# Substitutions at the interface of a minibinder and a Vibrio PadR protein

The binder covers a target surface made of a helical patch, an adjoining loop and the strand that follows it. Two tyrosines lie in the helical patch, and arginines and lysines offer charged partners across the site. The target is a transcription regulator PadR N-terminal domain-containing protein from Vibrio.

Target sequence: MNLGNLLLAILEQRTQTGYDLTNRTMPESGAWQASHQQVYRELGRMTEKGLVSHEIEAQDGKPDRKKYSITQGGERVLNLLRNESTCDILSIIRSPASVMLEIGSETYFKSYIEKLNQEITQLKEKLNAHQKEKGVFCDNFTLHVERDIDVRKAELKFAERSLSMITSSNIATENAA

Starting binder, 72 residues: SAEDQYRIESAEDSMDQLWFRNADLMAANEADEASPDPNSGAVRGRYRRRQAERNRIYPQLRGHQALIDALQ

Nothing here is measured experimentally: both the structures and the effects on binding are computational predictions. The binder's first helix supplies most of the contacts, and substitutions lie in that helix unless stated otherwise. Each mutant is made from and compared with the baseline, meaning the best design so far.

## The charged ends of the interface

Glu9Arg + Glu30His replaces two acidic binder residues that form salt bridges with target Lys62 and Arg41, respectively. The pair is predicted to disfavor complex formation strongly. The mutant has no reliable modelled placement, but a plausible cause is that both bridges are removed and a positive charge now faces target Lys62. The starting design remains the baseline.

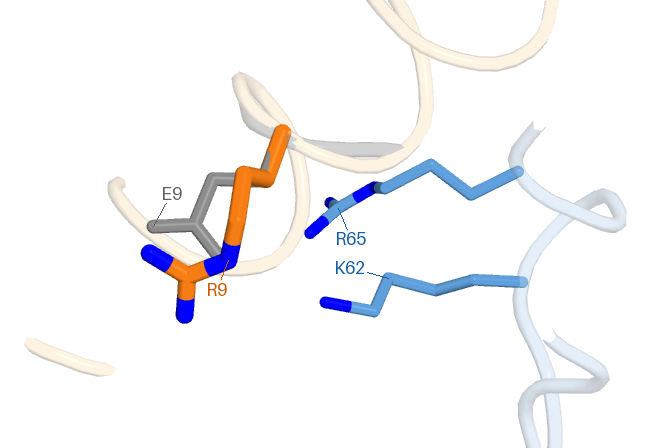
Glu9Arg is overlaid on the baseline pose near target Lys62 and Arg65, with the old side chain gray, the new one orange and target residues blue. Here and below, any dashes link polar atoms that lie close in one sampled model; the discussion ignores those that don't recur across predictions.

Tyr6Glu + Glu9Lys + Met26His also alters the binder's Glu9 bridge. Binder Tyr6 rests against target Lys62 and hydrogen bonds to the backbone of target Asp60 and Gly61, while binder Met26 contacts target Gln37. Where these substitutions are made, predicted affinity falls sharply, and none is kept. No dependable complex emerges. Repulsion between the new lysine and target Lys62 may contribute, although the three effects cannot be separated.

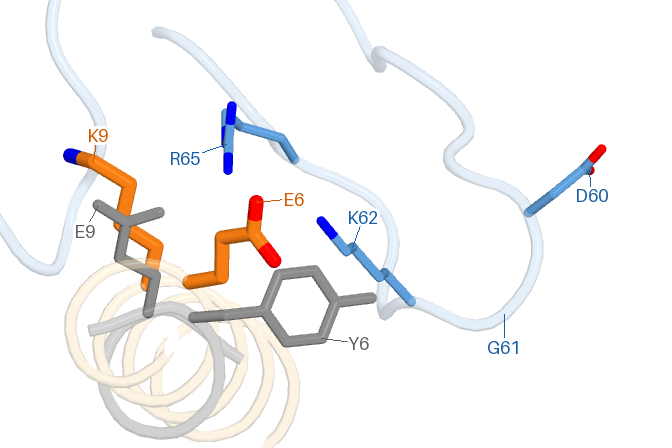
Tyr6Glu and Glu9Lys are shown with target Asp60, Gly61, Lys62 and Arg65.

## The helical patch and the neighboring loop

Ser10Ala + Ala23Tyr changes two small binder residues that lie against target Lys62 and Tyr40, respectively. The resulting mutant is a looser predicted binder than the baseline and is set aside. Its contacts are uncertain, but a tyrosine may be too bulky for the space that alanine occupies beside the target helix.

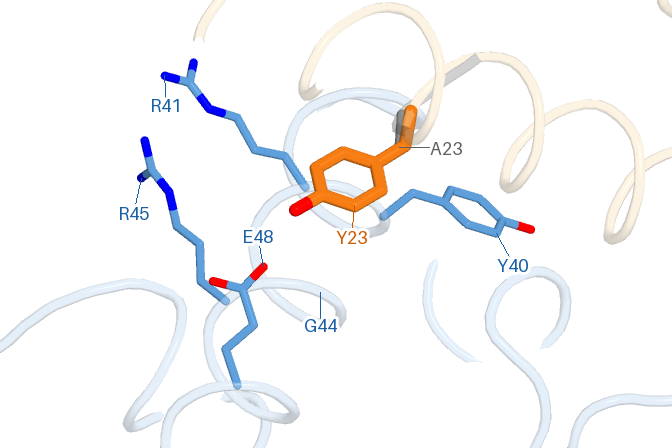
Ala23Tyr is shown with target Tyr40, Arg41, Gly44, Arg45 and Glu48.

Asp13Tyr + Glu30Asp shortens the binder's partner for target Arg41 and replaces binder Asp13, which hydrogen bonds to target Gln59, touches target Pro63 and forms a salt bridge with target Arg65. For predicted binding, the pair is detrimental, and it is dropped. Binder Asp30 keeps its bridge, while binder Tyr13 lies along target Pro63, Asp64 and Arg65 without the former polar bonds. Binder Asp16 and Gln17 lose hydrogen bonds to the backbone of target Gly18 and Asp64, and binder Glu12 approaches the like-charged target Asp20. The large ring may be shifting how the helix sits.

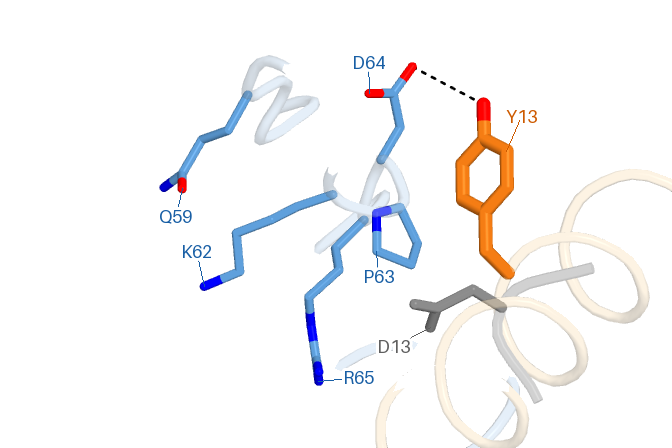
Asp13Tyr is shown with target Gln59, Lys62, Pro63, Asp64 and Arg65.

In Phe20Val + Ala23Leu + Glu30Asp, the binder gives up a ring that contacts target Tyr40, Leu43, Lys66 and Tyr68, the alanine beside target Tyr40, and the glutamate paired with target Arg41. The computed consequence is that binding worsens greatly, so the baseline stands. With no trustworthy arrangement to inspect, crowding at binder position 23 and a poor fit of valine at position 20 are only possibilities.

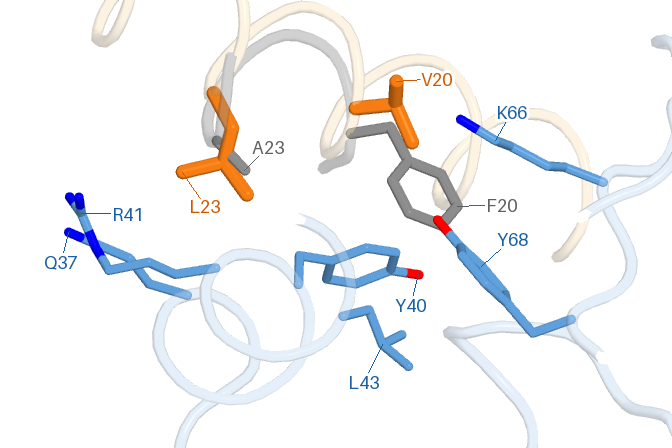
Phe20Val and Ala23Leu are shown with target Gln37, Tyr40, Arg41, Leu43, Lys66 and Tyr68.

Tyr6Phe + Asp13Ala removes the binder hydroxyl near the backbone of target Asp60 and Gly61, along with the carboxylate that engages target Gln59 and Arg65. When these substitutions enter the binder, predicted affinity rises, and the mutant becomes the baseline. Binder Phe6 lies against target Gly61 and Lys62, binder Ala13 still touches target Pro63, and binder Glu30 gains a bridge to target Arg45. Binder Asp16 and Phe20 lose some contacts. The loop seems well served by nonpolar partners, perhaps because the old polar bonds did not repay the cost of shedding water, but neither substitution can be credited alone.

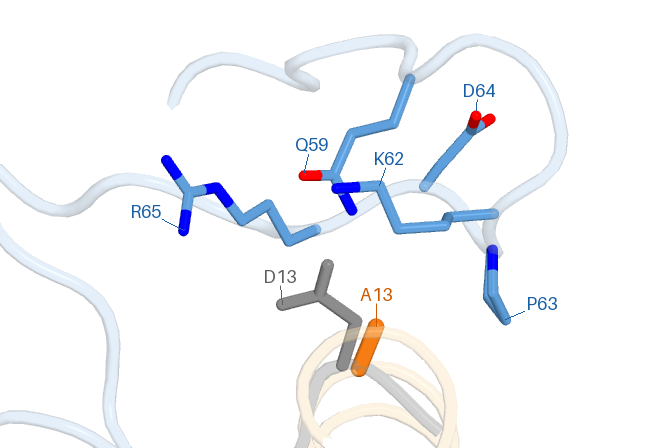
Asp13Ala is shown with target Gln59, Lys62, Pro63, Asp64 and Arg65.

## The center of the site and its flanks

Ser10Val + Asp16Tyr changes the binder serine beside target Lys62 and a central aspartate. Binder Asp16 hydrogen bonds to the backbone of target Tyr19 and to target Tyr40, against which it also rests. The pair likely disfavors complex formation, by a large predicted margin, and is discarded. The bound geometry is unresolved, but a bulky ring probably cannot reproduce the bonds of a compact carboxylate.

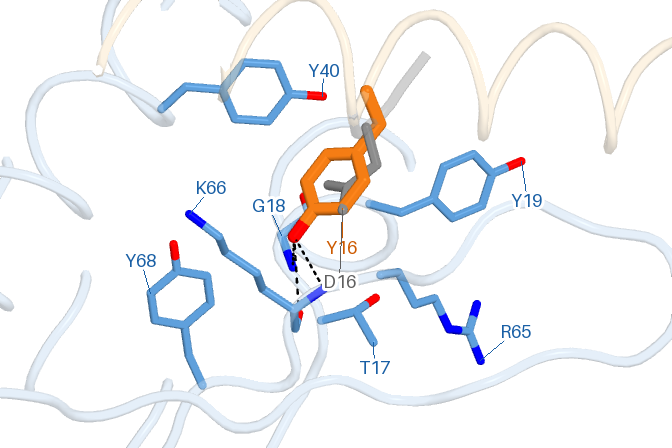
Asp16Tyr is shown with target residues including Gly18, Tyr19, Tyr40 and Lys66.

Glu9Asp + Asp16Val + Ile68Val shortens the binder's partner for target Lys62, replaces the same central aspartate, and trims a second-helix residue that only grazes target Tyr19. With these changes, computed affinity drops steeply, and the baseline is retained. No clear binding mode is found. Valine has no side-chain hydrogen bonding, which makes binder position 16 a reasonable suspect.

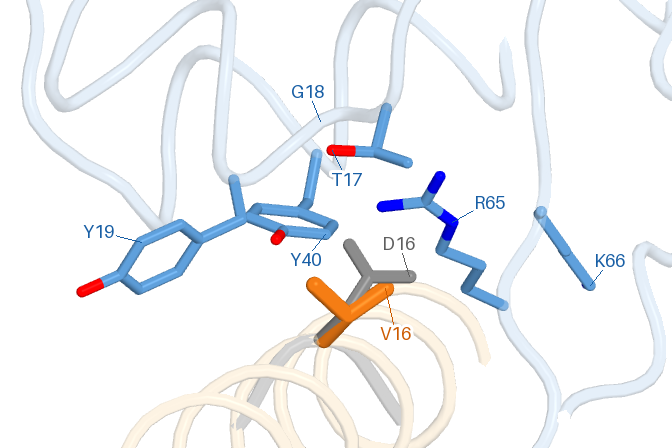
Asp16Val is overlaid on the baseline pose among target residues including Gly18, Tyr19 and Tyr40.

Phe6Thr + Glu12Ile replaces the binder ring on target Gly61 and Lys62, and a glutamate that contacts target Tyr19 and bridges to target Arg24. The result is a much looser predicted binder than the baseline and is not kept. Binder Thr6 only brushes target Lys62, binder Ile12 retains the tyrosine contact without the bridge, and binder Ala27 loses contact with target Arg41. Reduced loop coverage and the missing charge pair may both matter.

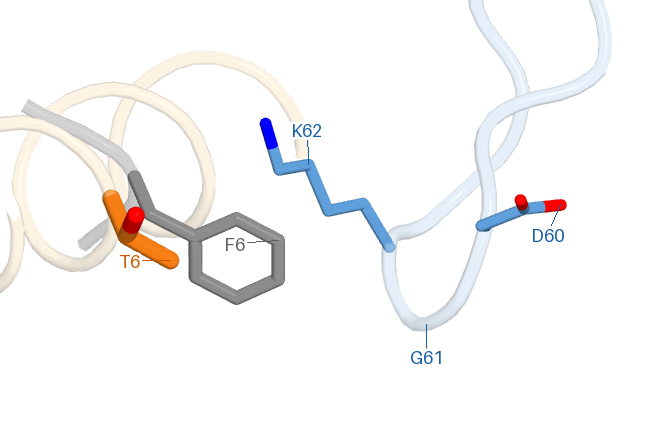
Phe6Thr is shown with target Asp60, Gly61 and Lys62.

Glu12Arg + Met26Ala reverses the binder charge facing target Arg24 and truncates a methionine lying against target Gln37 and Arg41. For modelled binding, the combination is highly detrimental, leaving the baseline unchanged. The mutant cannot be placed reliably. As with isoleucine at binder position 12, loss of the salt bridge is a likely factor, here possibly compounded by repulsion.

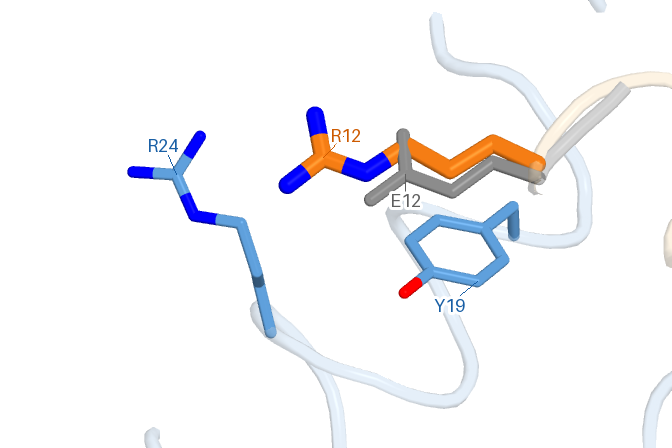
Glu12Arg is shown with target Tyr19 and Arg24.

## Around target Tyr40 and Arg41

Trp19Tyr + Phe20Asn + Met26Asp alters three hydrophobic binder residues. The tryptophan covers target His36, Gln37 and Tyr40, the phenylalanine meets target Tyr40, Lys66 and Tyr68, and the methionine touches target Gln37 and Arg41. The predicted consequence is that binding improves greatly, and all three substitutions pass into the baseline.

Binder Tyr19 hydrogen bonds to target His36 and stays against target Tyr40. Binder Asn20 contacts target Tyr40 and Lys66, and binder Asp26 rests on target Arg41. Binder Asp16 gains contact with target Thr17 and Tyr19, although binder Arg54 loses its hydrogen bond to target Gln37. Smaller side chains may let the helix settle more closely, and an acid should suit the nearby arginine, but the individual contributions are unknown.

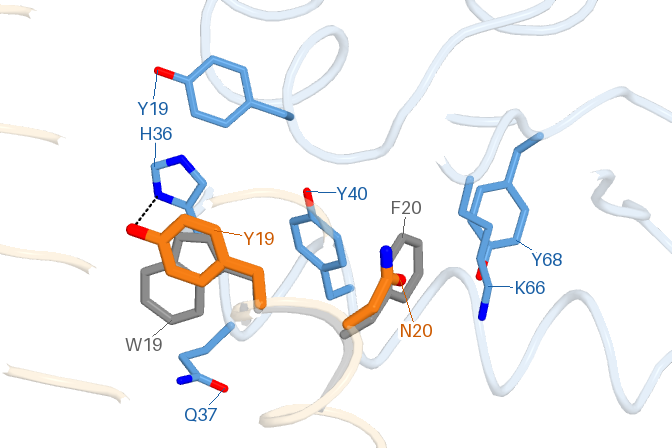
Trp19Tyr and Phe20Asn are shown with target Tyr19, His36, Gln37, Tyr40, Lys66 and Tyr68.

Asp16Tyr + Ala23Gln enlarges two binder residues. The aspartate now nestles among target Thr17, Tyr19 and Tyr40, hydrogen bonding to that last residue and to the backbone of target Lys66, while the alanine touches target Tyr40 and Arg41. When the pair is introduced, expected affinity falls far, and the mutant is rejected. No convincing complex is obtained, consistent with lost hydrogen bonds or crowding around target Tyr40.

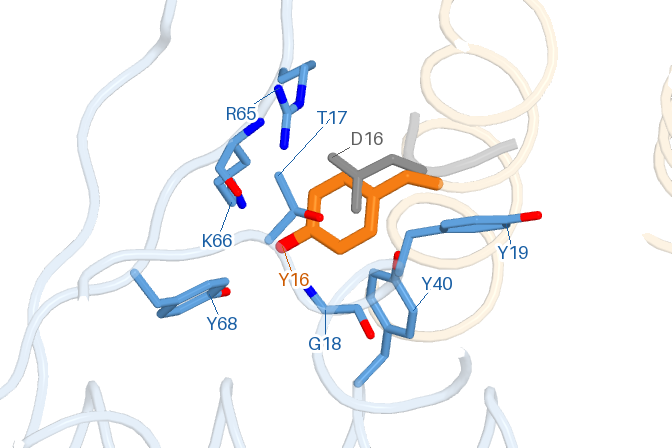
Asp16Tyr is overlaid on the baseline pose among target residues including Thr17, Tyr19, Tyr40 and Lys66.

Tyr19Trp + Tyr47Ile exchanges the binder tyrosine that contacts target His36 and Tyr40 for the original tryptophan, and changes a second-helix residue with no persistent target contact. The pair is predicted to favor complex formation and is carried forward. Binder Trp19 gives up the hydrogen bond but spans target His36, Gln37 and Tyr40, and binder Asp26 gains a salt bridge with target Arg41. The broader ring may fit better, which would suggest that the earlier triple mutant owes its gain to its other substitutions. The contacts do not explain any contribution from binder Ile47, which also makes no lasting contact with the target.

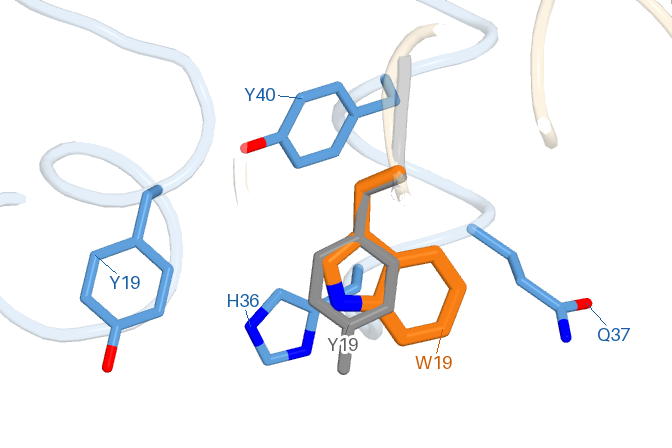
Binder Tyr19Trp is shown with target Tyr19, His36, Gln37 and Tyr40.

## Where the center meets the loop

Ser14Arg + Asp16Leu replaces a binder serine at the fringe of target Pro63 and the aspartate bonded to target Tyr40 and the Lys66 backbone. Where both are made, modelled affinity declines sharply, and neither is retained. The placement is uncertain. Leucine is close to aspartate in shape but nonpolar, so lost hydrogen bonding is a plausible cause, as is added positive charge near a basic loop.

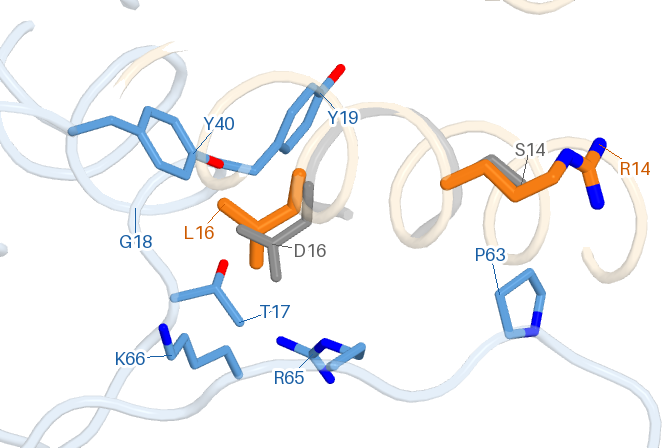
Asp16Leu and Ser14Arg are overlaid on the baseline pose near target residues including Tyr19, Tyr40, Pro63 and Arg65.

Gln17Val + Arg54Leu removes a binder amide that hydrogen bonds to the backbone of target Asp64, and a second-helix arginine in marginal contact with target Gln37. This mutant is a looser predicted binder than the baseline and is set aside. Binder Val17 only skims target Pro63 and Asp64, and binder Leu54 makes no sustained contact. Binder Asp26 loses its bridge to target Arg41. These losses apparently outweigh a new hydrogen bond between binder Asp16 and the backbone of target Tyr19.

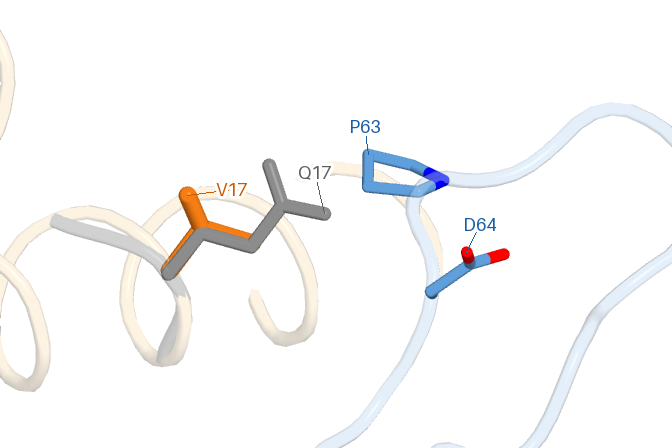
Gln17Val is shown with target Pro63 and Asp64.

Phe6Tyr + Glu9Asp + Asp16Ile changes the binder ring on target Gly61 and Lys62, the glutamate bridged to that lysine, and the aspartate bonded to target Tyr40 and Lys66. For predicted binding, the set is strongly detrimental, and it is not adopted. No well-defined complex results. The simplest inference is that isoleucine, like the other replacements at binder position 16, cannot supply the carboxylate's hydrogen bonds.

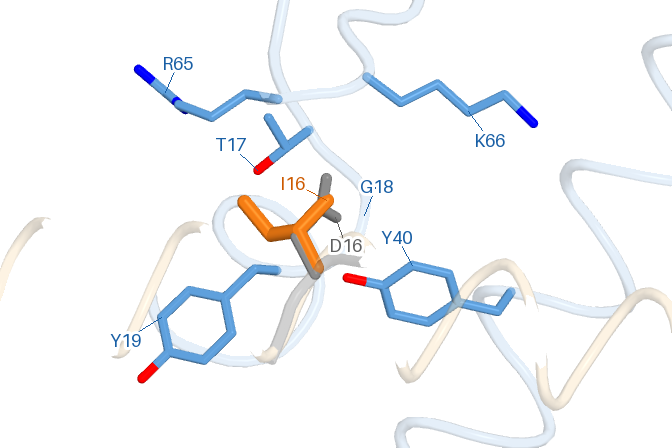
Asp16Ile is overlaid on the baseline pose among target residues including Thr17, Tyr19, Tyr40 and Lys66.

## The interface as a whole

The best design is the baseline produced by Tyr19Trp + Tyr47Ile. It differs from the start by Tyr6Phe + Asp13Ala + Phe20Asn + Met26Asp + Tyr47Ile, is predicted to bind far better, and has a confidently modelled interface.

Final binder: SAEDQFRIESAEASMDQLWNRNADLDAANEADEASPDPNSGAVRGRIRRRQAERNRIYPQLRGHQALIDALQ

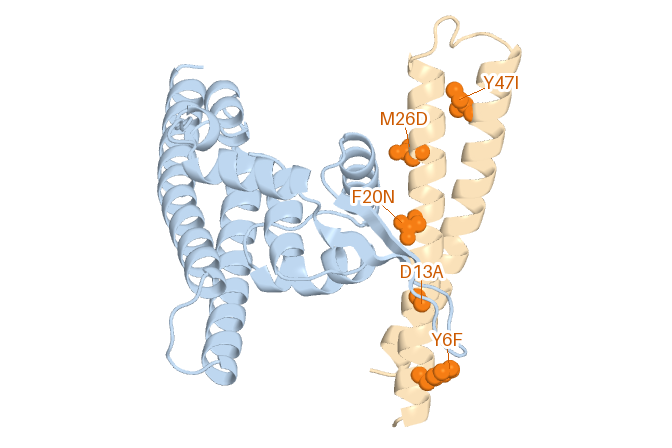
The whole final complex is shown with the target pale blue, the binder pale orange and side chains that differ from the start as orange spheres.

The predictions favor a helix centered on binder Asp16, hydrogen bonded to target Tyr40 and nearby backbone. Every mutant with tyrosine, valine, leucine or isoleucine there fares far worse, although no substitution at any position is tested alone. Around this center, they favor acids facing the target's basic residues: binder Glu9 with target Lys62, binder Glu12 with target Arg24, and binder Asp26 and Glu30 with target Arg41.

The preferred binder also has Phe6 against the loop, Trp19 across the helical patch and Gln17 bonded to the loop backbone, with alanines at positions 13 and 23 and a compact asparagine at 20. The predictions argue against positive charge at binder positions 9 and 12, bulk at 13 and 23, and loss of the ring at 6 or the hydrogen-bonding groups at 16 and 17.